The target is an RNase III domain-containing protein from a Candidatus Bathyarchaeota archaeon, or possibly one domain of it.

Target sequence: MDEGRTFLTPHLNLSGLDAILLDKNLAKLGDSYINFLYSMALTVIHGVPNGVKVSDRVLAEAARESGVRDLLPKRTPRGRVADAMESLIVYSLIKGYMEFEEMIRILVEAEDPPYEGFARIAREILRRLDLPEKSS

Starting minibinder: SEEEEELLEEIIDILRALQKIFGSNPGLGEFVVEAFKDFVKDLAKDSDDLKKLWPKLEFRVEGNKLIIIRKN

Predicted complex (target, then binder):
């Protein structure tokens, strides 16, 4: 069966959704990925180079719209909510739950508002994480 | 090493997706490759396995092709 993609941390062994959402090292990787991902999506949309950095506000709104915010303590600061989104999204890439091309397609399809595509990505990741694991 | 081969394969998979998405627009190739190169470089700062692989990689645009080369 599919061994899954082992992107940067082949020894990554996070147990449970809480561990993923709170991993600060994963969030650092996710920050880089999110900015690259969104920049590529905007470049597709506009047909010209378009490099951007995704704000914590956009990611926190996406967390609210996807249900990820509900998995975090009520007093979690916006920056940490954004970190959780970054961690979740890059985790799904690393483990093969969602492919890069699929994420681009979703962002292009959900151009406005900026958080909508990230919300759809996160919602689908949460659904896929809830499915029976292919690995034993 | 096996870890390096798996990482390289993942990097190549993203490059193939970029080629599929941007390959018909040669005016974007340099930007896309440079952005991807910057992304991989940033990831290498926080991953020991990728730090080992990074010096072995070269990224190019040749016509409408996005190319990655592994050096020995």
């Amino acid at each position: 069966m599919d061994e899954g993609r082992t992107f940067l941390t082949p020894h990554l062994n996070l147990s449970g959704l809480d561990a993923i959402l709170l991993d600060k090292n994963l969030a650092k990787l996710g920050d880089s990925y999110i900015n690259f991902l969104y920049s590529m999506a905007l470049t597709v949309i506009h047909g010209v180079p378009n490099g951007v950095k995704v704000s914590d506000r956009v990611l926190a709104e996406a967390a609210r719209e996807s249900g990820v915010r509900d998995l975090l303590p009520k007093r979690t600061p916006r920056g940490r909510v954004a970190d959780a989104m970054e961690s979740l999204i890059v985790y799904s890439l690393i483990k093969g739950y969602m492919e890069f091309e699929e994420m681009i397609r979703i962002l292009v399809e959900a151009e406005d508002p900026p958080y909508e595509g990230f919300a759809r990505i996160a919602r689908e990741i949460l659904r896929r994480l809830d499915l029976p694991e292919k690995s034993s | 090493s096996e870890e390096e081969e798996e990482l390289l394969e993942e990097i190549i998979d993203i490059l193939r997706a970029l080629q599929k998405i941007f390959g018909s627009n040669p005016g974007l190739g340099e930007f896309v490759v440079e952005a991807f190169k910057d992304f991989v470089k940033d990831l290498a700062k926080d991953s020991d396995d990728l730090k080992k692989l990074w010096p072995k990689l070269e990224f190019r645009v040749e016509g409408n092709k996005l190319i990655i080369i592994r050096k020995n």

All structures and binding effects here come from a model, so experiments might show something different.

What does S47D do at a binder loop position with no steady target contact?

Prediction: Computed binding drops sharply, and the model cannot place the binder reliably. The contacts do not explain why. The starting design remains the reference.

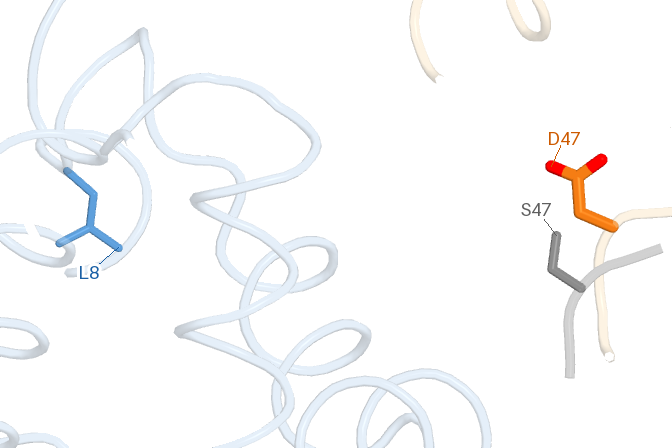
S47D near target Leu8, with the old side chain gray, the new one orange and target residues blue. The close-ups each come from a single predicted structure, whose polar contacts are dashed; only those that persist from model to model count as bonds in the text.

How does K20I/F31I/F36E fare? Binder Lys20 forms a salt bridge with target Glu101, Phe31 lies against target Met40, Thr43, Pro49 and Asn50, and binder Phe36 meets the target's own Phe36.

Prediction: The calculation strongly disfavors this candidate and finds no dependable binding mode. Losing the salt bridge, shrinking Phe31 or putting a charge against an aromatic ring could each contribute.

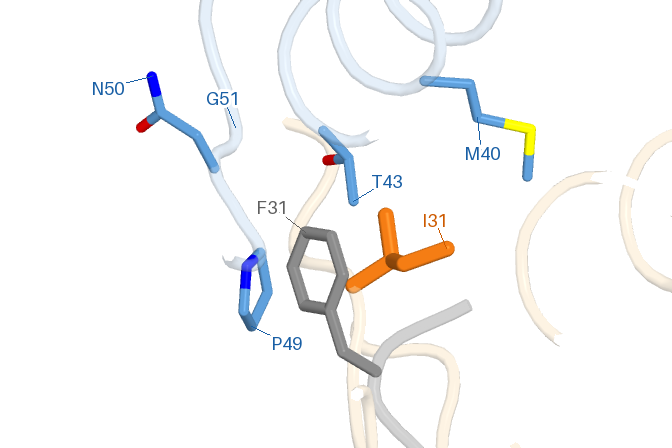
F31I with target Met40, Thr43, Pro49, Asn50 and Gly51.

What if D42N removes the charge from binder Asp42, which rests against target Ser32?

Prediction: Computed binding is essentially unchanged, and the reference stays. Asn42 only grazes Ser32, suggesting that this contact matters little in the present design.

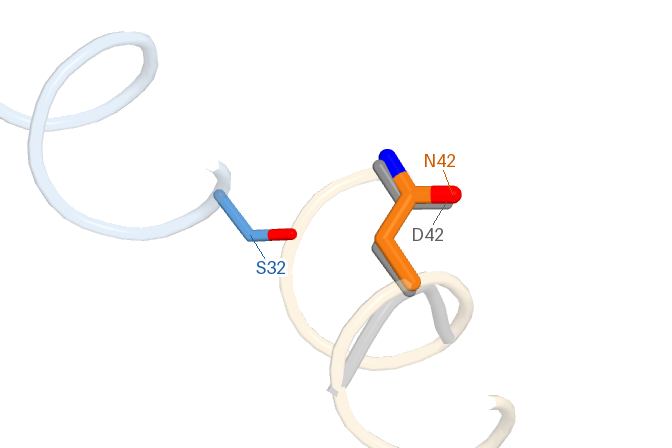
D42N beside target Ser32.

What comes of E10H/F31M/F39L? Binder Glu10 touches target Thr6 and Phe7, Phe31 covers the patch around target Met40 and Pro49, and Phe39 meets target Ser32, Tyr33 and Phe36.

Prediction: The candidate is predicted to bind worse. His10 hydrogen-bonds to the target backbone at Leu93 and Ile94, but Met31 keeps only Pro49, Leu39 loses Tyr33, and binder Leu28 leaves target Gly47. The lost aromatic surface may outweigh the new bonds.

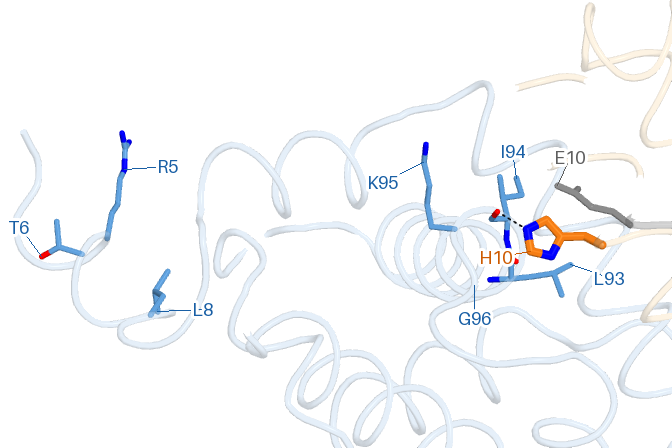
E10H with nearby target residues, including Thr6, Leu93 and Ile94.

And D46F, where the binder's second helix just brushes target Lys28 and Leu29?

Prediction: Predicted affinity rises greatly, and this becomes the reference. Phe46 settles against target Asn25, Leu26 and Leu29, while binder Phe39 gains target Leu93. The ring probably buries a leucine patch that a short, charged side chain leaves exposed.

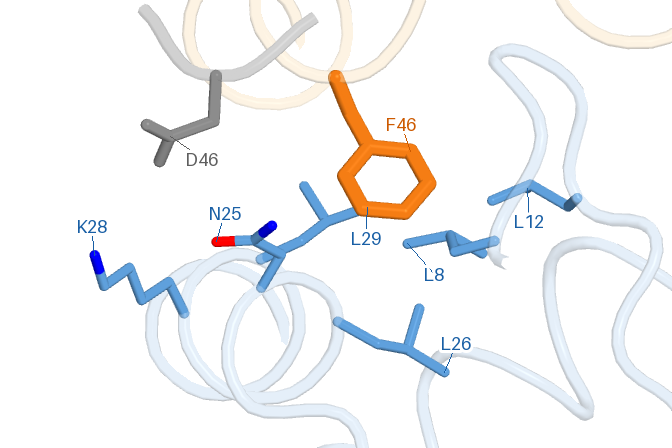
D46F among target residues including Asn25, Leu26, Lys28 and Leu29.

Where does I21L/F39L/F46S lead? Binder Ile21 touches target Ile104, Phe39 spans target Ser32, Tyr33, Phe36 and Leu93, and Phe46 holds its new patch.

Prediction: Computed binding goes down steeply. Leu21 adds target Val44, but Leu39 gives up Tyr33 and Leu93, and Ser46 retains only Leu29. Removing the rings is a likely cause, though no mutation is isolated.

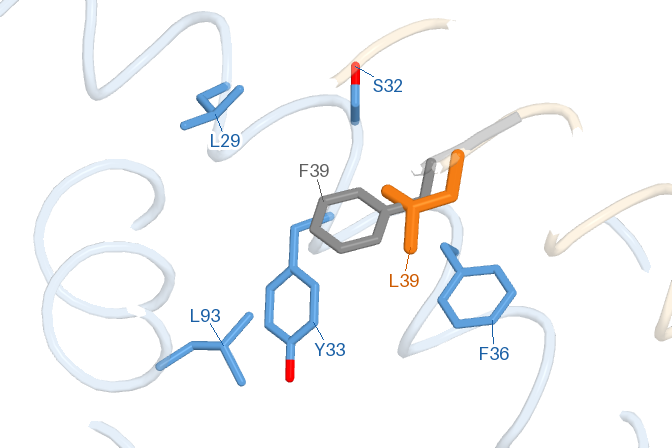
F39L with target Leu29, Ser32, Tyr33, Phe36 and Leu93.

What is the effect of L18M/F22L/L43Q? Binder Leu18 nestles among target Phe36, Met40 and Phe100, Phe22 covers target Met40, Thr43 and Val44, and Leu43 meets target Leu29.

Prediction: Together they are expected to hurt badly, and no trustworthy complex emerges. Reshaping the hydrophobic center while making position 43 polar may spoil the fit.

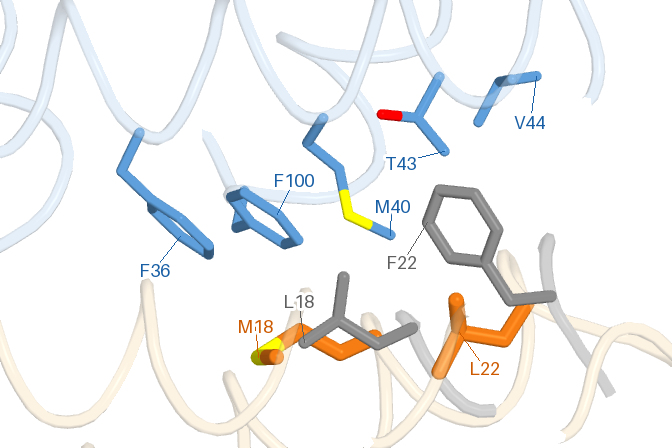
L18M and F22L with target Phe36, Met40, Thr43, Val44 and Phe100.

What happens with A17K, where the binder's first helix lies against target Phe100?

Prediction: Predicted affinity falls a long way. Lys17 forms salt bridges with target Glu99 and Glu101, and binder Ile14 and Phe39 gain contacts. However, binder Lys20 loses Glu101 and Leu18 loses target Met40. The long side chain probably crowds a close-fitting spot.

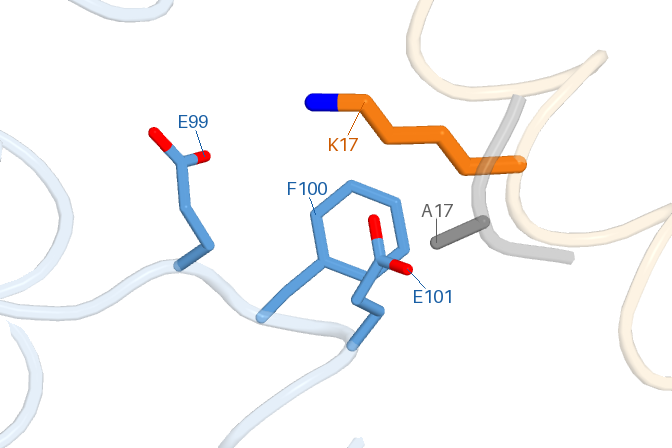
A17K with target Glu99, Phe100 and Glu101.

Does E3Y matter, early in the first helix where binder Glu3 has no lasting target contact?

Prediction: The calculation shows no real preference, so the reference stands. Tyr3 skims target Arg5, apparently burying little, and binder Phe39 slips off target Leu93.

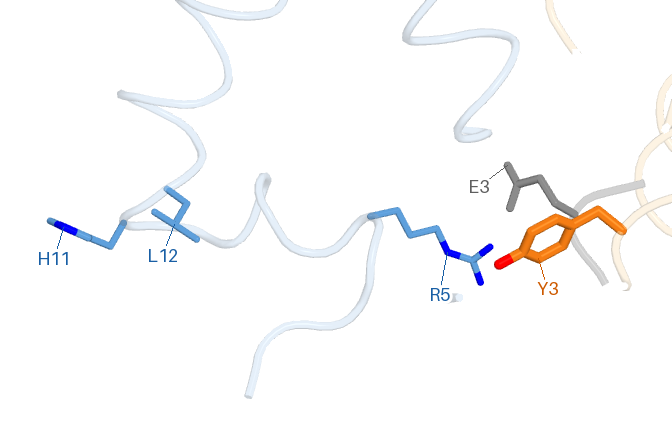
E3Y with target Arg5, His11 and Leu12.

How about L18A/L43P/D48Y? Binder Leu18 contacts target Phe36, Met40 and Phe100, Leu43 contacts target Leu29, and Asp48 has no steady partner on the target.

Prediction: This candidate is predicted to bind much worse, and its placement is uncertain. Alanine could leave a cavity and proline could distort the second helix, but their effects cannot be separated from that of Tyr48.

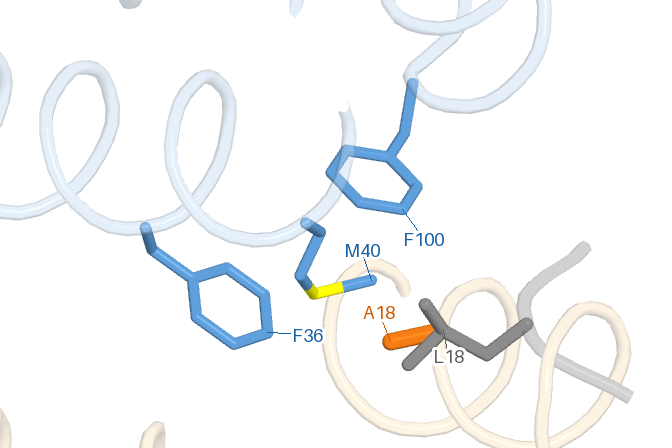
L18A with target Phe36, Met40 and Phe100.

What does D42N do in the current reference, where binder Asp42 hydrogen-bonds to target Ser32?

Prediction: This time it is heavily disfavored by the calculation. The hydrogen bond disappears and the binder shifts: Phe46 trades target Asn25 for Lys28, and Phe39 loses target Leu93. Aspartate, the stronger acceptor, may matter only once that bond forms, which would fit the earlier neutral result.

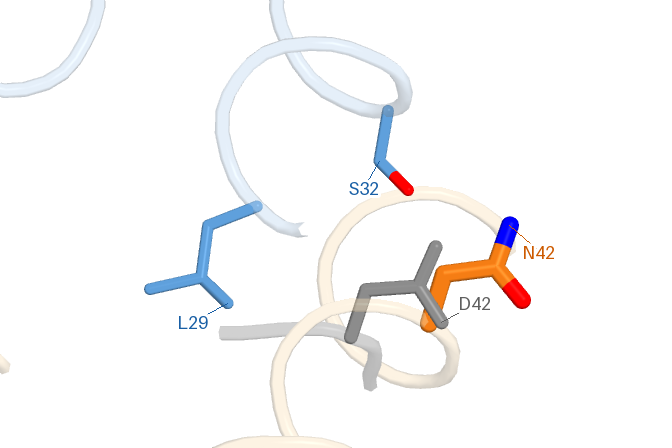
D42N with target Leu29 and Ser32.

What follows from K20R/G27E/V33K? Binder Lys20 pairs with target Glu101, while Gly27 and Val33 in the second helix make no steady target contact.

Prediction: The candidate is predicted to bind better and becomes the reference, keeping all three mutations. Arg20 preserves the salt bridge, Glu27 and Lys33 find no target partner, and binder Phe39 loses target Leu93. The contacts offer no clear explanation, although glutamate and lysine generally suit an exposed helix better than glycine and valine.

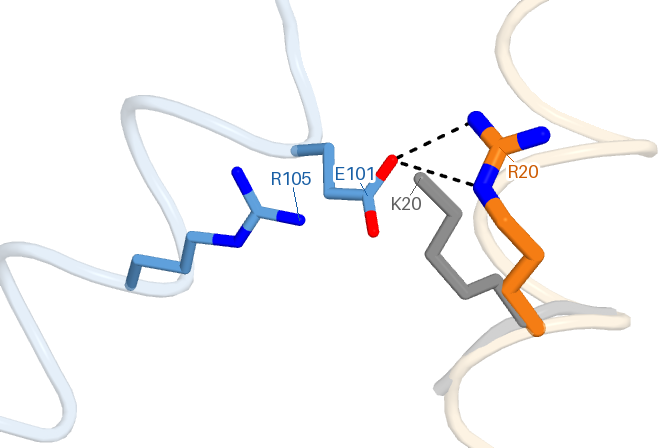
K20R with target Glu101 and Arg105.

How does A17K behave alongside Arg20, with binder Ala17 now touching target Phe100 and Glu101?

Prediction: Computed binding again goes down sharply. Lys17 touches Glu101 but loses Phe100. Binder Ile14 leaves target Phe36, while Glu10 picks up target Arg5 and Phe7. Both lysine candidates suggest that room here is limited.

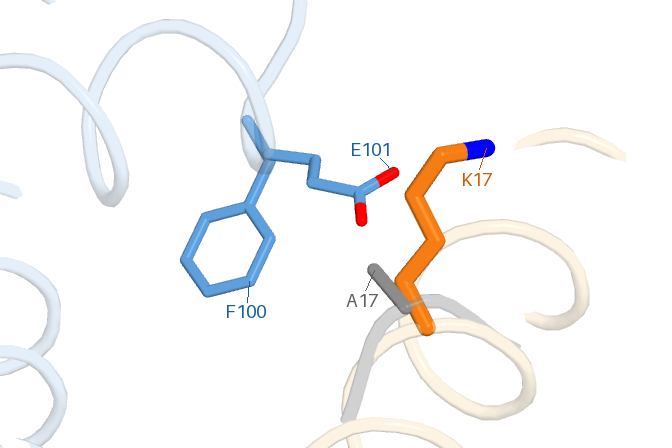
A17K with target Phe100 and Glu101.

What about I14L, which swaps binder Ile14 for its isomer against target Phe36 and Phe100?

Prediction: The swap is expected to hurt. Leu14 only glances off target Arg5 and Phe100, and a new hydrogen bond from binder Glu10 to the target's Phe7 backbone does not compensate. Isoleucine's branching seems to fit these rings more closely.

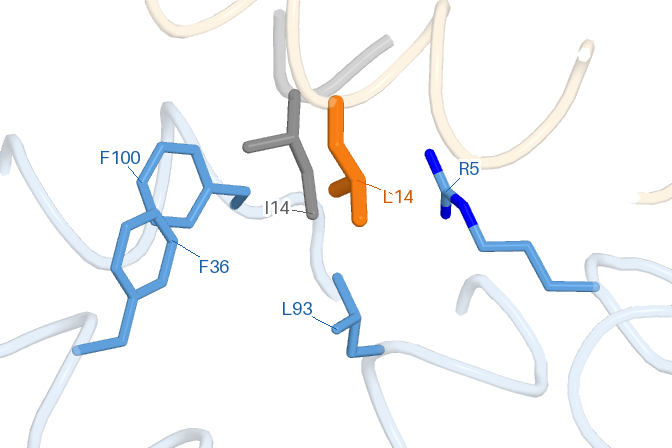
I14L with target Arg5, Phe36, Leu93 and Phe100.

What does E34D/S47D/R60F change, at binder helix, loop and strand positions that lack steady target contacts?

Prediction: Predicted affinity holds about level, and the reference is kept. None of the new residues engages the target. The earlier penalty for S47D therefore seems to depend on the surrounding sequence.

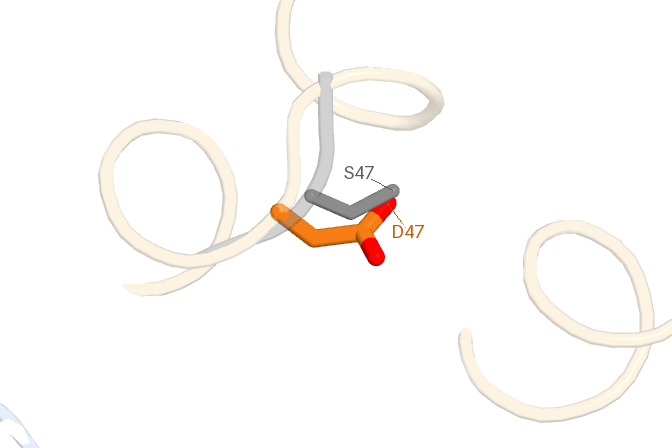
S47D, with no target residue close enough to be drawn.

What results when V32A trims binder Val32, which leans on target Met40?

Prediction: The mutation is strongly disfavored by the calculation. Ala32 hardly reaches target Phe36 and Met40. Binder Ile21 loses target Ile104 and Phe31 loses target Gly51, though Ile14 gains target Leu93. A small gap at the center probably loosens the neighboring contacts.

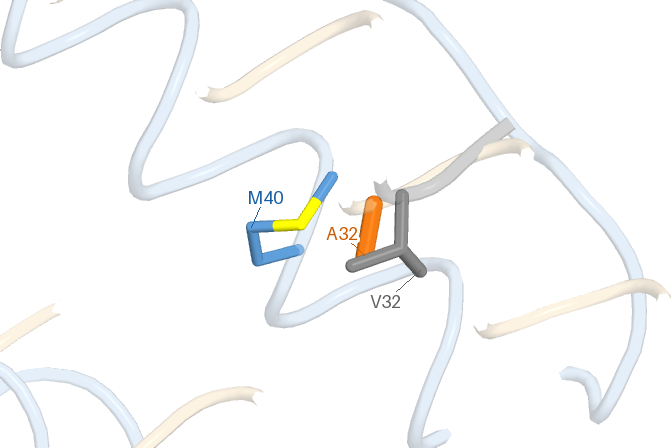
V32A beside target Met40.

The best design overall carries K20R/G27E/V33K/D46F. It is predicted to bind far better than the start, with a confidently modelled interface.

Final sequence: SEEEEELLEEIIDILRALQRIFGSNPELGEFVKEAFKDFVKDLAKFSDDLKKLWPKLEFRVEGNKLIIIRKN

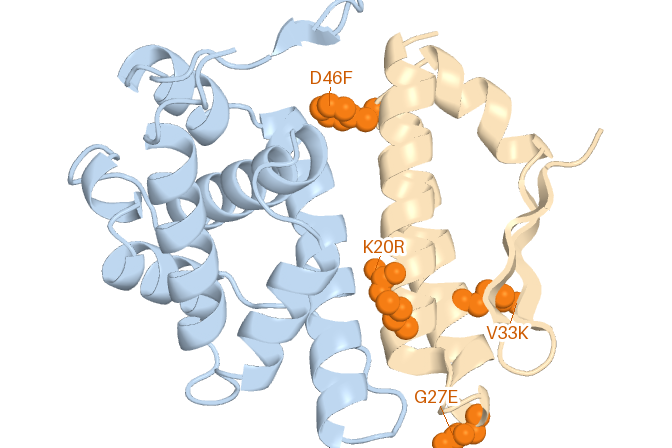
The final complex, with the target pale blue, the binder pale orange and side chains that differ from the start as orange spheres.

What does this target want from a binder?

The predictions favor two helices closely covering the hydrophobic surface around target Phe36, Met40 and Phe100. On the binder, that means isoleucine at 14, a small residue at 17, valine at 32 and a phenylalanine at 46 to reach target Leu26 and Leu29. Binder Leu18, Ile21, Phe22, Phe31, Phe36, Phe39 and Leu43 also line the interface, but they are changed only in groups, so their individual importance is less certain. The favored polar contacts are a positive residue at binder position 20 for target Glu101 and aspartate at 42 for target Ser32.

The calculations argue against lysine at 17, leucine at 14, alanine at 32, and combinations that shrink the contacting rings or put polar groups into the hydrophobic face. Extra salt bridges or hydrogen bonds bring no predicted benefit here when close packing is lost along with them.